# Fitting a minibinder to a MoaD/ThiS family protein

The surface that our binder covered ran across the strands of a MoaD/ThiS family protein and out onto nearby loops and a helix. It combined exposed hydrophobic side chains with several charged ones. Everything we say about it, structures and outcomes alike, was computed rather than measured.

Our target: MALRIKLFGTLAHLAKTHELNIKLEREKPIGEILREYIPNYDKLKDVIIIVNGLRVNEEFLVKEGDEIKVFPVISGG

Our starting minibinder, 73 residues long: SEEEIRELLEDIDEDDIRELLRVFKQLKKKAGGDPKTRRQIRELKRLLKVLVKYNPDFKEEFEEILALEEEED

Predicted starting complex, target first:
Amino acid sequence: MALRIKLFGTLAHLAKTHELNIKLEREKPIGEILREYIPNYDKLKDVIIIVNGLRVNEEFLVKEGDEIKVFPVISGG
Amino acid sequence: SEEEIRELLEDIDEDDIRELLRVFKQLKKKAGGDPKTRRQIRELKRLLKVLVKYNPDFKEEFEEILALEEEED
């Protein structure tokens, strides 16, 4: 079982992939995962994180089996 | 930028747009003057404006959600 994260727009561009498949041994904050796997993630001011149909912040604990989508904030920079 | 928008549109399907509209509606219902929630609404609104522009079948639903606080049945 793996954590599947769909990345959209700028996020997919930075990560050079549209999807991350990550094995988790325990629940982790979603922001920690995004920082690890998306180059220059810290340069983004904010993102839109949807977990199982709810918008959450970076501290939200995710586990394998969650459906995660990450969209850019459209702000021009 | 046009490149950012193009990349976004290539990845998004109709189910993604429907999910985002549902989330937007939920956020508008919970807005009570809290600055974090108002920012979240603005950010999602901006994203949805782009998506709906290029997927006009969703325009009516988007506009209904935008009008929630002003809409009297």

Binder helix 1 lay near target F8 and G9, helix 2 crossed target I50, K69 and F71, and helix 3 met target R55 and I74. A script made each variant from the working design, meaning the best design up to that point.

## 1. L8V+Q26L+E43F

We began with binder L8, which rested against target P72; Q26, which grazed target G53 and L54; and E43, which touched target V73 and paired with R55, close to the target's similarly charged D46.

The variant ranked about level, so the starting design stayed. Binder V8 kept its contact, L26 had no steady partner, and F43 met target I48 and P72 through I74. The pose shifted and binder Q40 lost target R55, so gains and losses may have cancelled.

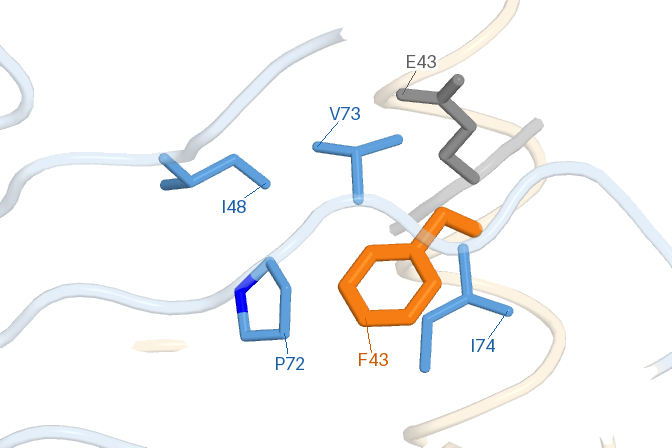
E43F with the old binder laid onto the new pose, showing the old side chain in gray, the new in orange, and target I48, P72, V73 and I74 in blue. Here and below, any dashes link polar atoms that lie close in one sampled model; the text follows the consensus of the predictions, so the two can differ.

## 2. L8F+I12T+D16V

Binder L8 touched target P72, and I12 lay against target F8 and F71. Binder D16 also touched target F8, while forming salt bridges with target K6 and K69.

This variant came out far behind in the prediction. It could not be placed reliably, leaving no new contacts to interpret. Losing both a hydrophobic side chain and the lysines' acidic partner was a plausible cause.

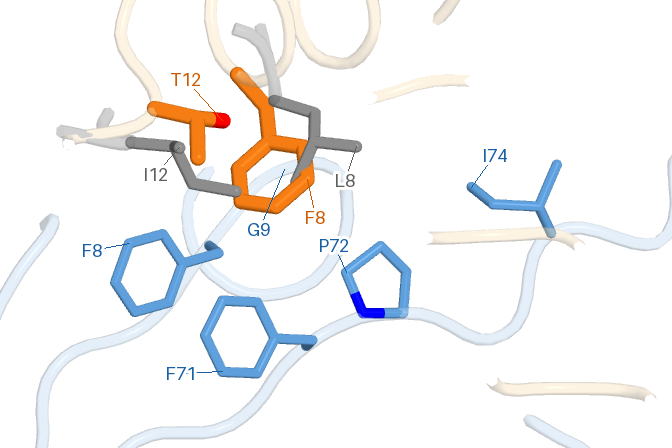
L8F+I12T laid onto the earlier pose, near target F8, F71 and P72.

## 3. L8S+E19R

Here binder L8, beside target P72, changed together with E19, which hydrogen-bonded to the backbone of target G53 and paired with target K69.

The pair ranked far lower. Binder S8 only brushed target F8 and G9, while R19 still touched target G53 but brought a positive charge near target K69. Repulsion may have compounded the loss of leucine packing.

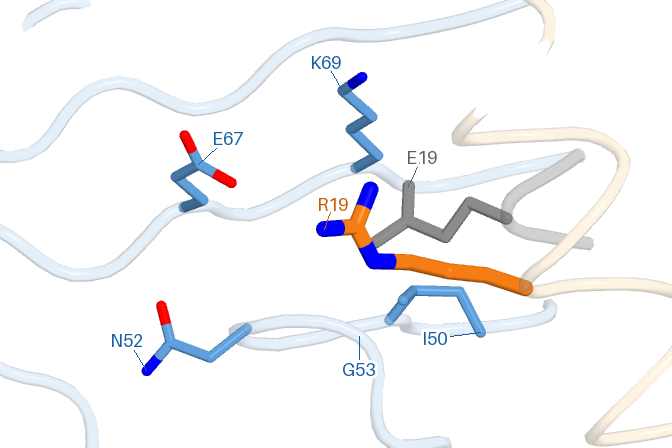
E19R beside target I50, G53 and K69.

## 4. L8M+I12H+D16Q

These edits replaced binder L8 at target P72, I12 at target F8 and F71, and D16 at target K6, F8 and K69.

The prediction put the variant far behind, with no dependable pose. Histidine was more polar than isoleucine, and glutamine could not form salt bridges. Either could have mattered, but we could not separate the three edits.

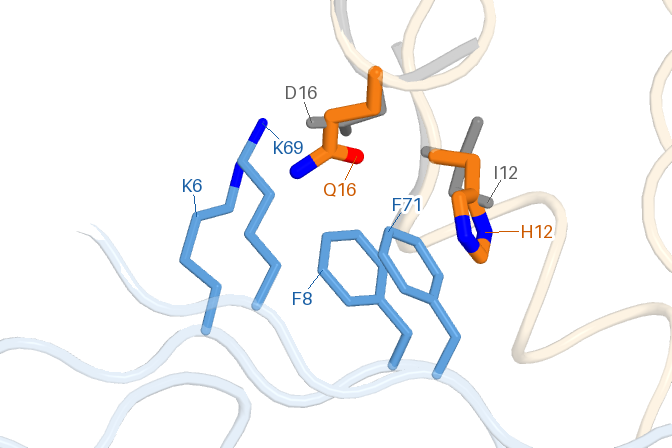
I12H+D16Q laid onto the earlier pose, with target K6, F8, K69 and F71.

## 5. L44E+R46I

On binder helix 3, L44 only skimmed target I48 and R55, while R46 leaned against target I74.

The ranking hardly moved, and neither edit was kept. Binder E44 formed a salt bridge with target R55, and I46 maintained contact with target I74. Perhaps the new charge pair merely repaid the cost of shedding water.

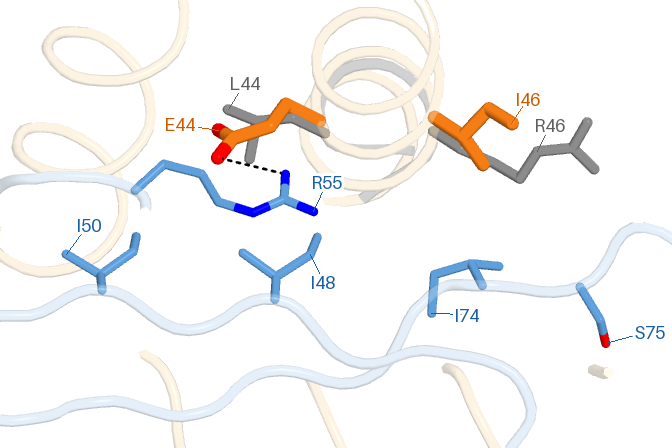
L44E+R46I near target I48, R55 and I74.

## 6. I12F+Q40D

Binder I12 sat against the rings of target F8 and F71. Binder Q40 lay along target R55, with a backbone hydrogen bond between them.

This combination ranked lower. Yet binder F12 reached both rings, and D40 added a salt bridge to the existing contacts with target R55. The contacts did not explain the decline, although phenylalanine may have been too bulky for the binder's loop.

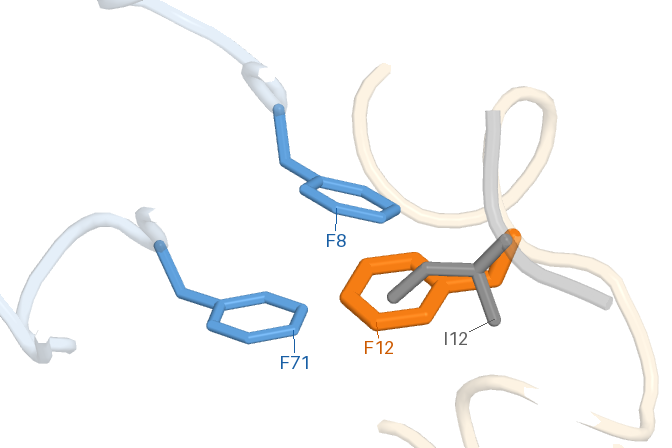
I12F beside target F8 and F71.

## 7. Q26F+L44F+V50T

All three binder residues made only glancing contacts: Q26 with target G53 and L54, L44 with target I48 and R55, and V50 with target I74.

The variant came out behind, leaving the starting design in place. Binder F44 pressed against target I48, I50 and R55, F26 found no steady partner, and T50 remained marginal. Binder Q40 lost its backbone hydrogen bond to target R55, possibly because the ring at 44 crowded it.

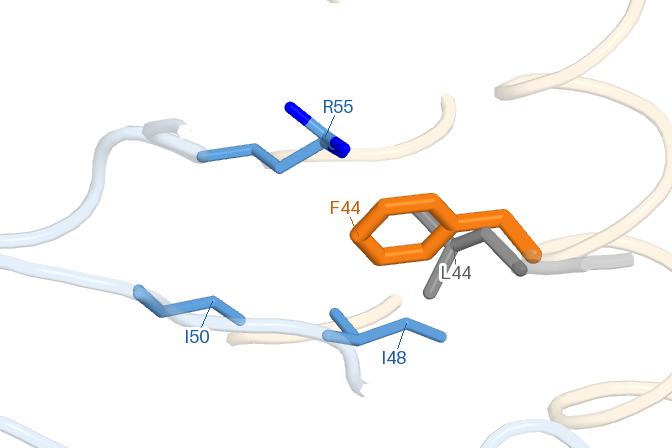
L44F with target I48, I50 and R55.

## 8. Q40W+E43Q

Binder Q40 and E43 shared target R55, through a backbone hydrogen bond and a salt bridge respectively. E43 also touched target V73 and sat near the target's acidic D46.

The variant ranked higher and became the working design. Binder W40 kept the backbone bond and spread across target R55, V56 and N57. Binder Q43 hydrogen-bonded to target D46 and R55 while still touching V73. Broader packing and relief of charge repulsion could both have helped, though neither edit was tested alone.

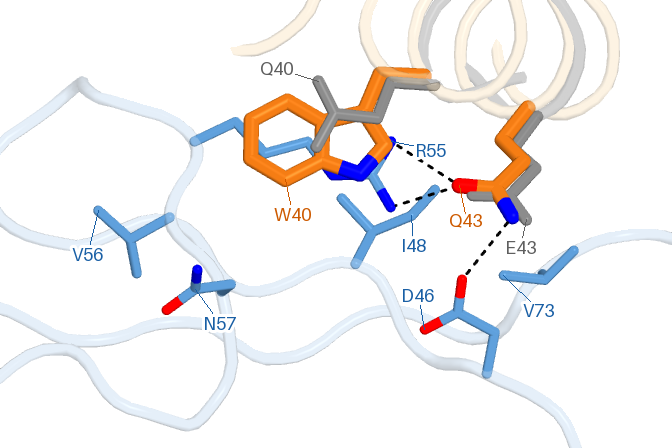
Q40W+E43Q among target D46, R55, V56, N57 and V73.

## 9. E7L+D11S+I12V

In this working design, binder E7 hydrogen-bonded to target H13. Binder D11 touched target F8 and bonded to target H18 and the G9 backbone, while binder I12 met target F8 and F71.

These edits came out ahead in the prediction, and all three were carried forward. Binder L7 covered target G9, T10 and H13, and binder E4 also reached T10. Binder S11 kept target F8 and the G9 bond, while V12 retained only target F8. The leucine's wider nonpolar contact may have outweighed the lost interactions, but the credit belonged to the set.

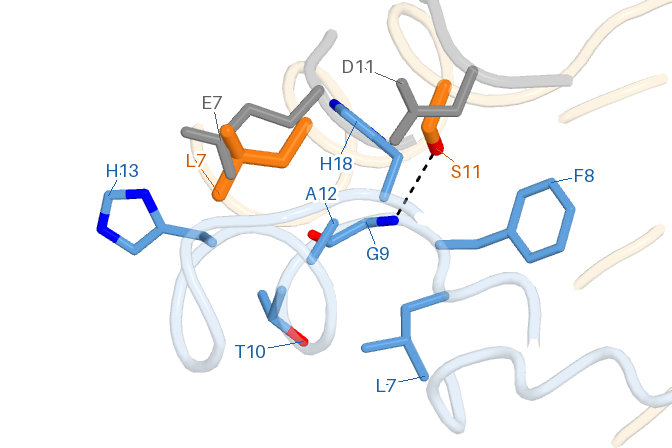
E7L+D11S near target F8, G9, T10, H13 and H18.

## 10. E19T+K29A+E64A

Binder E19 formed a salt bridge with target K69, whereas binder K29 and E64 had no lasting contact with the target.

The result was roughly a tie, and the working design stood. Binder T19 touched target I50 and hydrogen-bonded to K69, while binder D15 gained a salt bridge to that lysine. These interactions probably compensated for the missing glutamate.

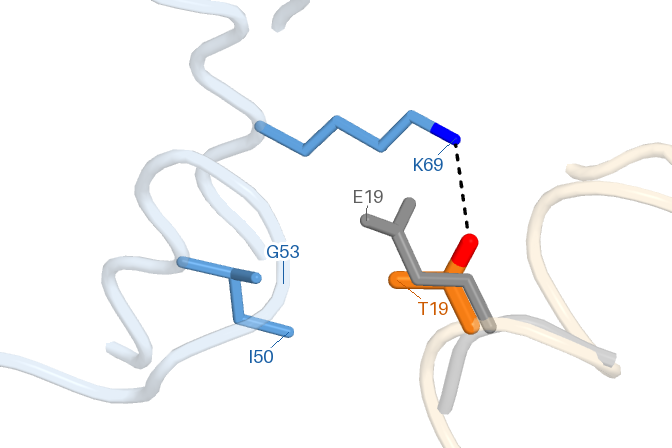
E19T with target I50, G53 and K69.

## 11. E19T+L44I+V50I

Binder E19, paired with target K69, now changed alongside L44, which contacted target I48, and V50, which grazed target I74.

The variant ranked about the same and was set aside. Binder T19 again met target I50 and K69, I44 kept target I48, and binder I50 made fuller contact with target I74. The two conservative hydrophobic swaps apparently changed the fit too little to matter.

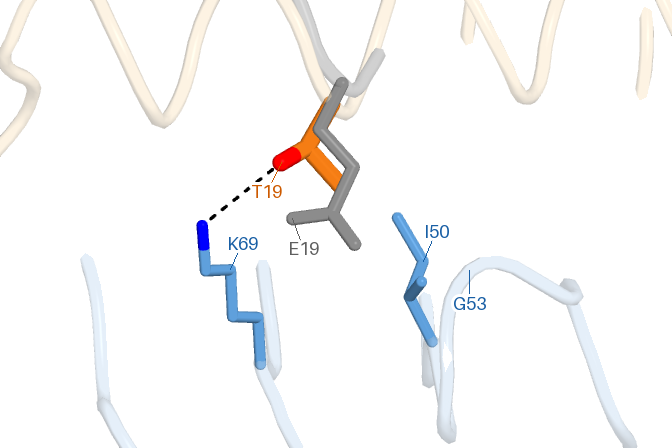
E19T in this variant, beside target I50, G53 and K69.

## 12. E19T+G32S+N55F

The same edit opposite target K69 came with changes to binder G32 and N55, loop residues without steady target contacts.

The prediction scarcely separated this variant from the working design, which stayed. Binder T19 and D15 behaved as in variant 10, while binder E4 lost target T10 and L47 lost target I48. Across these backgrounds, threonine looked like an adequate substitute with no clear advantage.

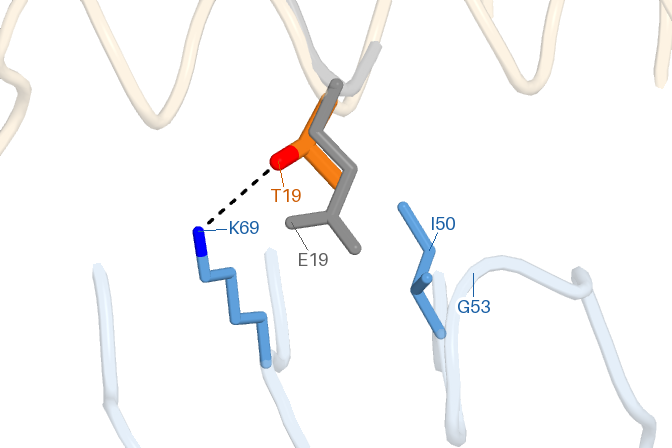
E19T shown against target I50, G53 and K69.

## 13. W40D+R46Y+L47F

Binder W40 spanned target R55 through N57, R46 lightly touched target I74, and L47 nestled against target I48, F71 and I74.

Together the edits ranked lower. Binder D40 formed a salt bridge with target R55 but gave up V56 and N57. Binder Y46 reached target I74 through G76, and F47 kept the leucine's partners. Losing the tryptophan's broad surface was a plausible cost. Both variants with aspartate at 40 fell behind, though each carried other edits.

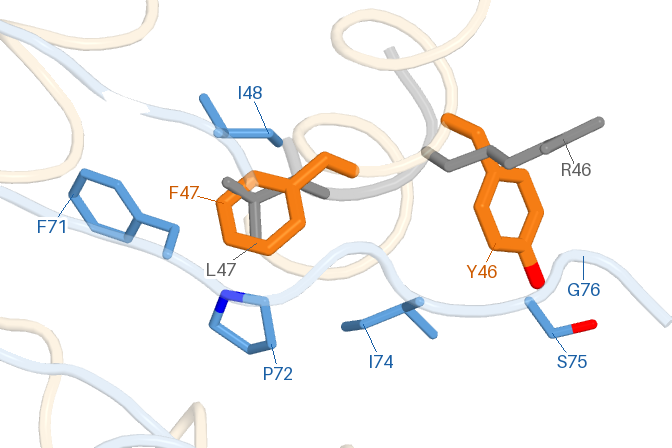
R46Y+L47F near target I48, F71, I74, S75 and G76.

## 14. L20I+V23Y+K36H

Binder L20 rested on target F71 and V23 on target I50, while binder K36 had no consistent partner.

This variant came out far behind. Binder I20 kept target F71, and Y23 touched target I50 and G53. Elsewhere, binder D16 lost its salt bridge to target K69, and binder E4 and L7 lost target T10. The large tyrosine may have pushed the helices out of position.

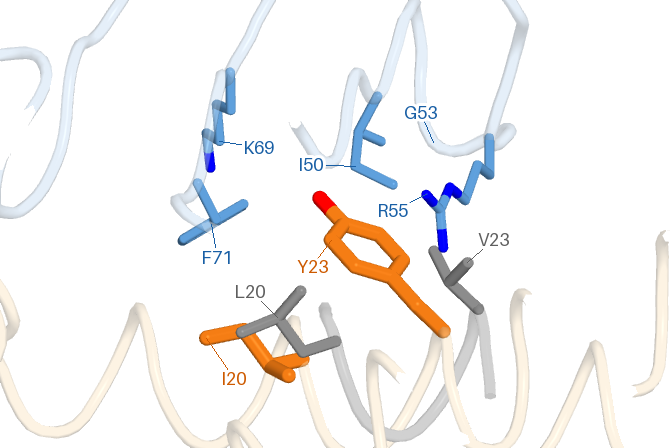
L20I+V23Y with target I50, G53, K69 and F71.

## 15. L7R+L20V+Q26Y

Binder L7 covered target G9, T10 and H13, L20 contacted target F71, and Q26 skimmed target G53 and L54.

The ranking was essentially unchanged, so the working design remained. Binder R7 lost target T10 but hydrogen-bonded to H13, V20 kept target F71, and Y26 settled against target L54. These trades may have balanced. Tolerance of valine at 20 also pointed toward V23Y as the likelier problem in variant 14.

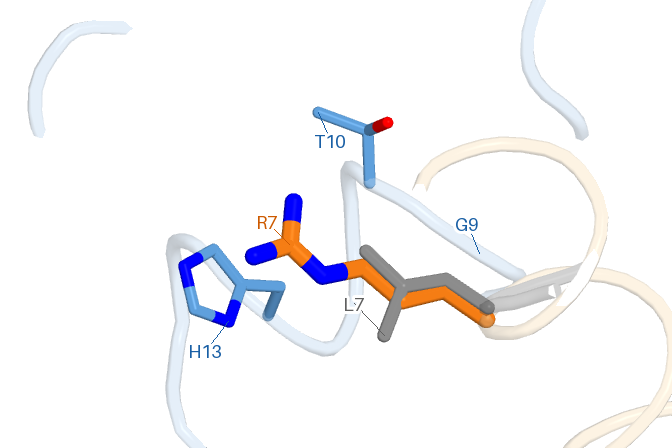
L7R beside target G9, T10 and H13.

## 16. Q26N+E64A

Binder Q26 lay at the fringe of the interface, by target G53 and L54, and binder E64 made no stable target contact.

The variant finished about even and was not adopted. Neither new side chain engaged the target steadily, suggesting that little depended on either position.

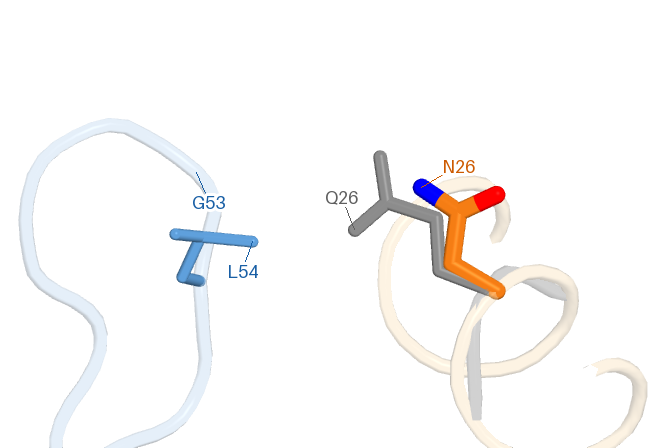
Q26N near target G53 and L54.

## What the predictions favored

The best design overall was variant 9, which carried E7L+D11S+I12V+Q40W+E43Q. It ranked higher than the start, and its interface was predicted with confidence.

Its sequence: SEEEIRLLLESVDEDDIRELLRVFKQLKKKAGGDPKTRRWIRQLKRLLKVLVKYNPDFKEEFEEILALEEEED

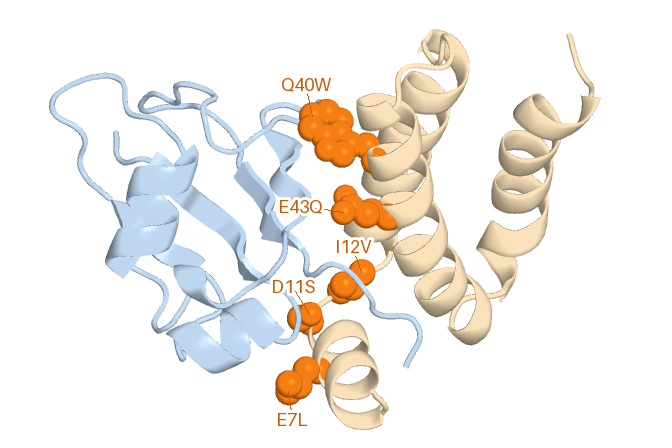
The final complex, with the target pale blue, the binder pale orange and side chains changed from the start as orange spheres.

So what did this target want? The predictions favored modest aliphatic side chains over its hydrophobic strands: binder V12 at target F8, L20 at F71, V23 at I50, and L44 and L47 at I48. Nearby, binder L8 covered target P72 and L7 lay over target T10 and H13, although a variant with arginine at 7 held level.

Around these, the predictions favored matched polar groups. Binder S11 bonded to the target's G9 backbone, while acidic D16 and either glutamate or threonine at 19 engaged target K69. Binder R39 paired with target D46, neutral Q43 linked target D46 and R55, and the broad ring of binder W40 covered target R55 through N57.

The warnings were tentative, since edits always came in groups. The predictions disfavored variants that removed the acid at binder position 16, put a positive charge at 19 or aspartate at 40, made 12 polar, or placed aromatic rings at 8, 12, 23, 44 or 47. An added salt bridge or contact was no guarantee of better predicted binding.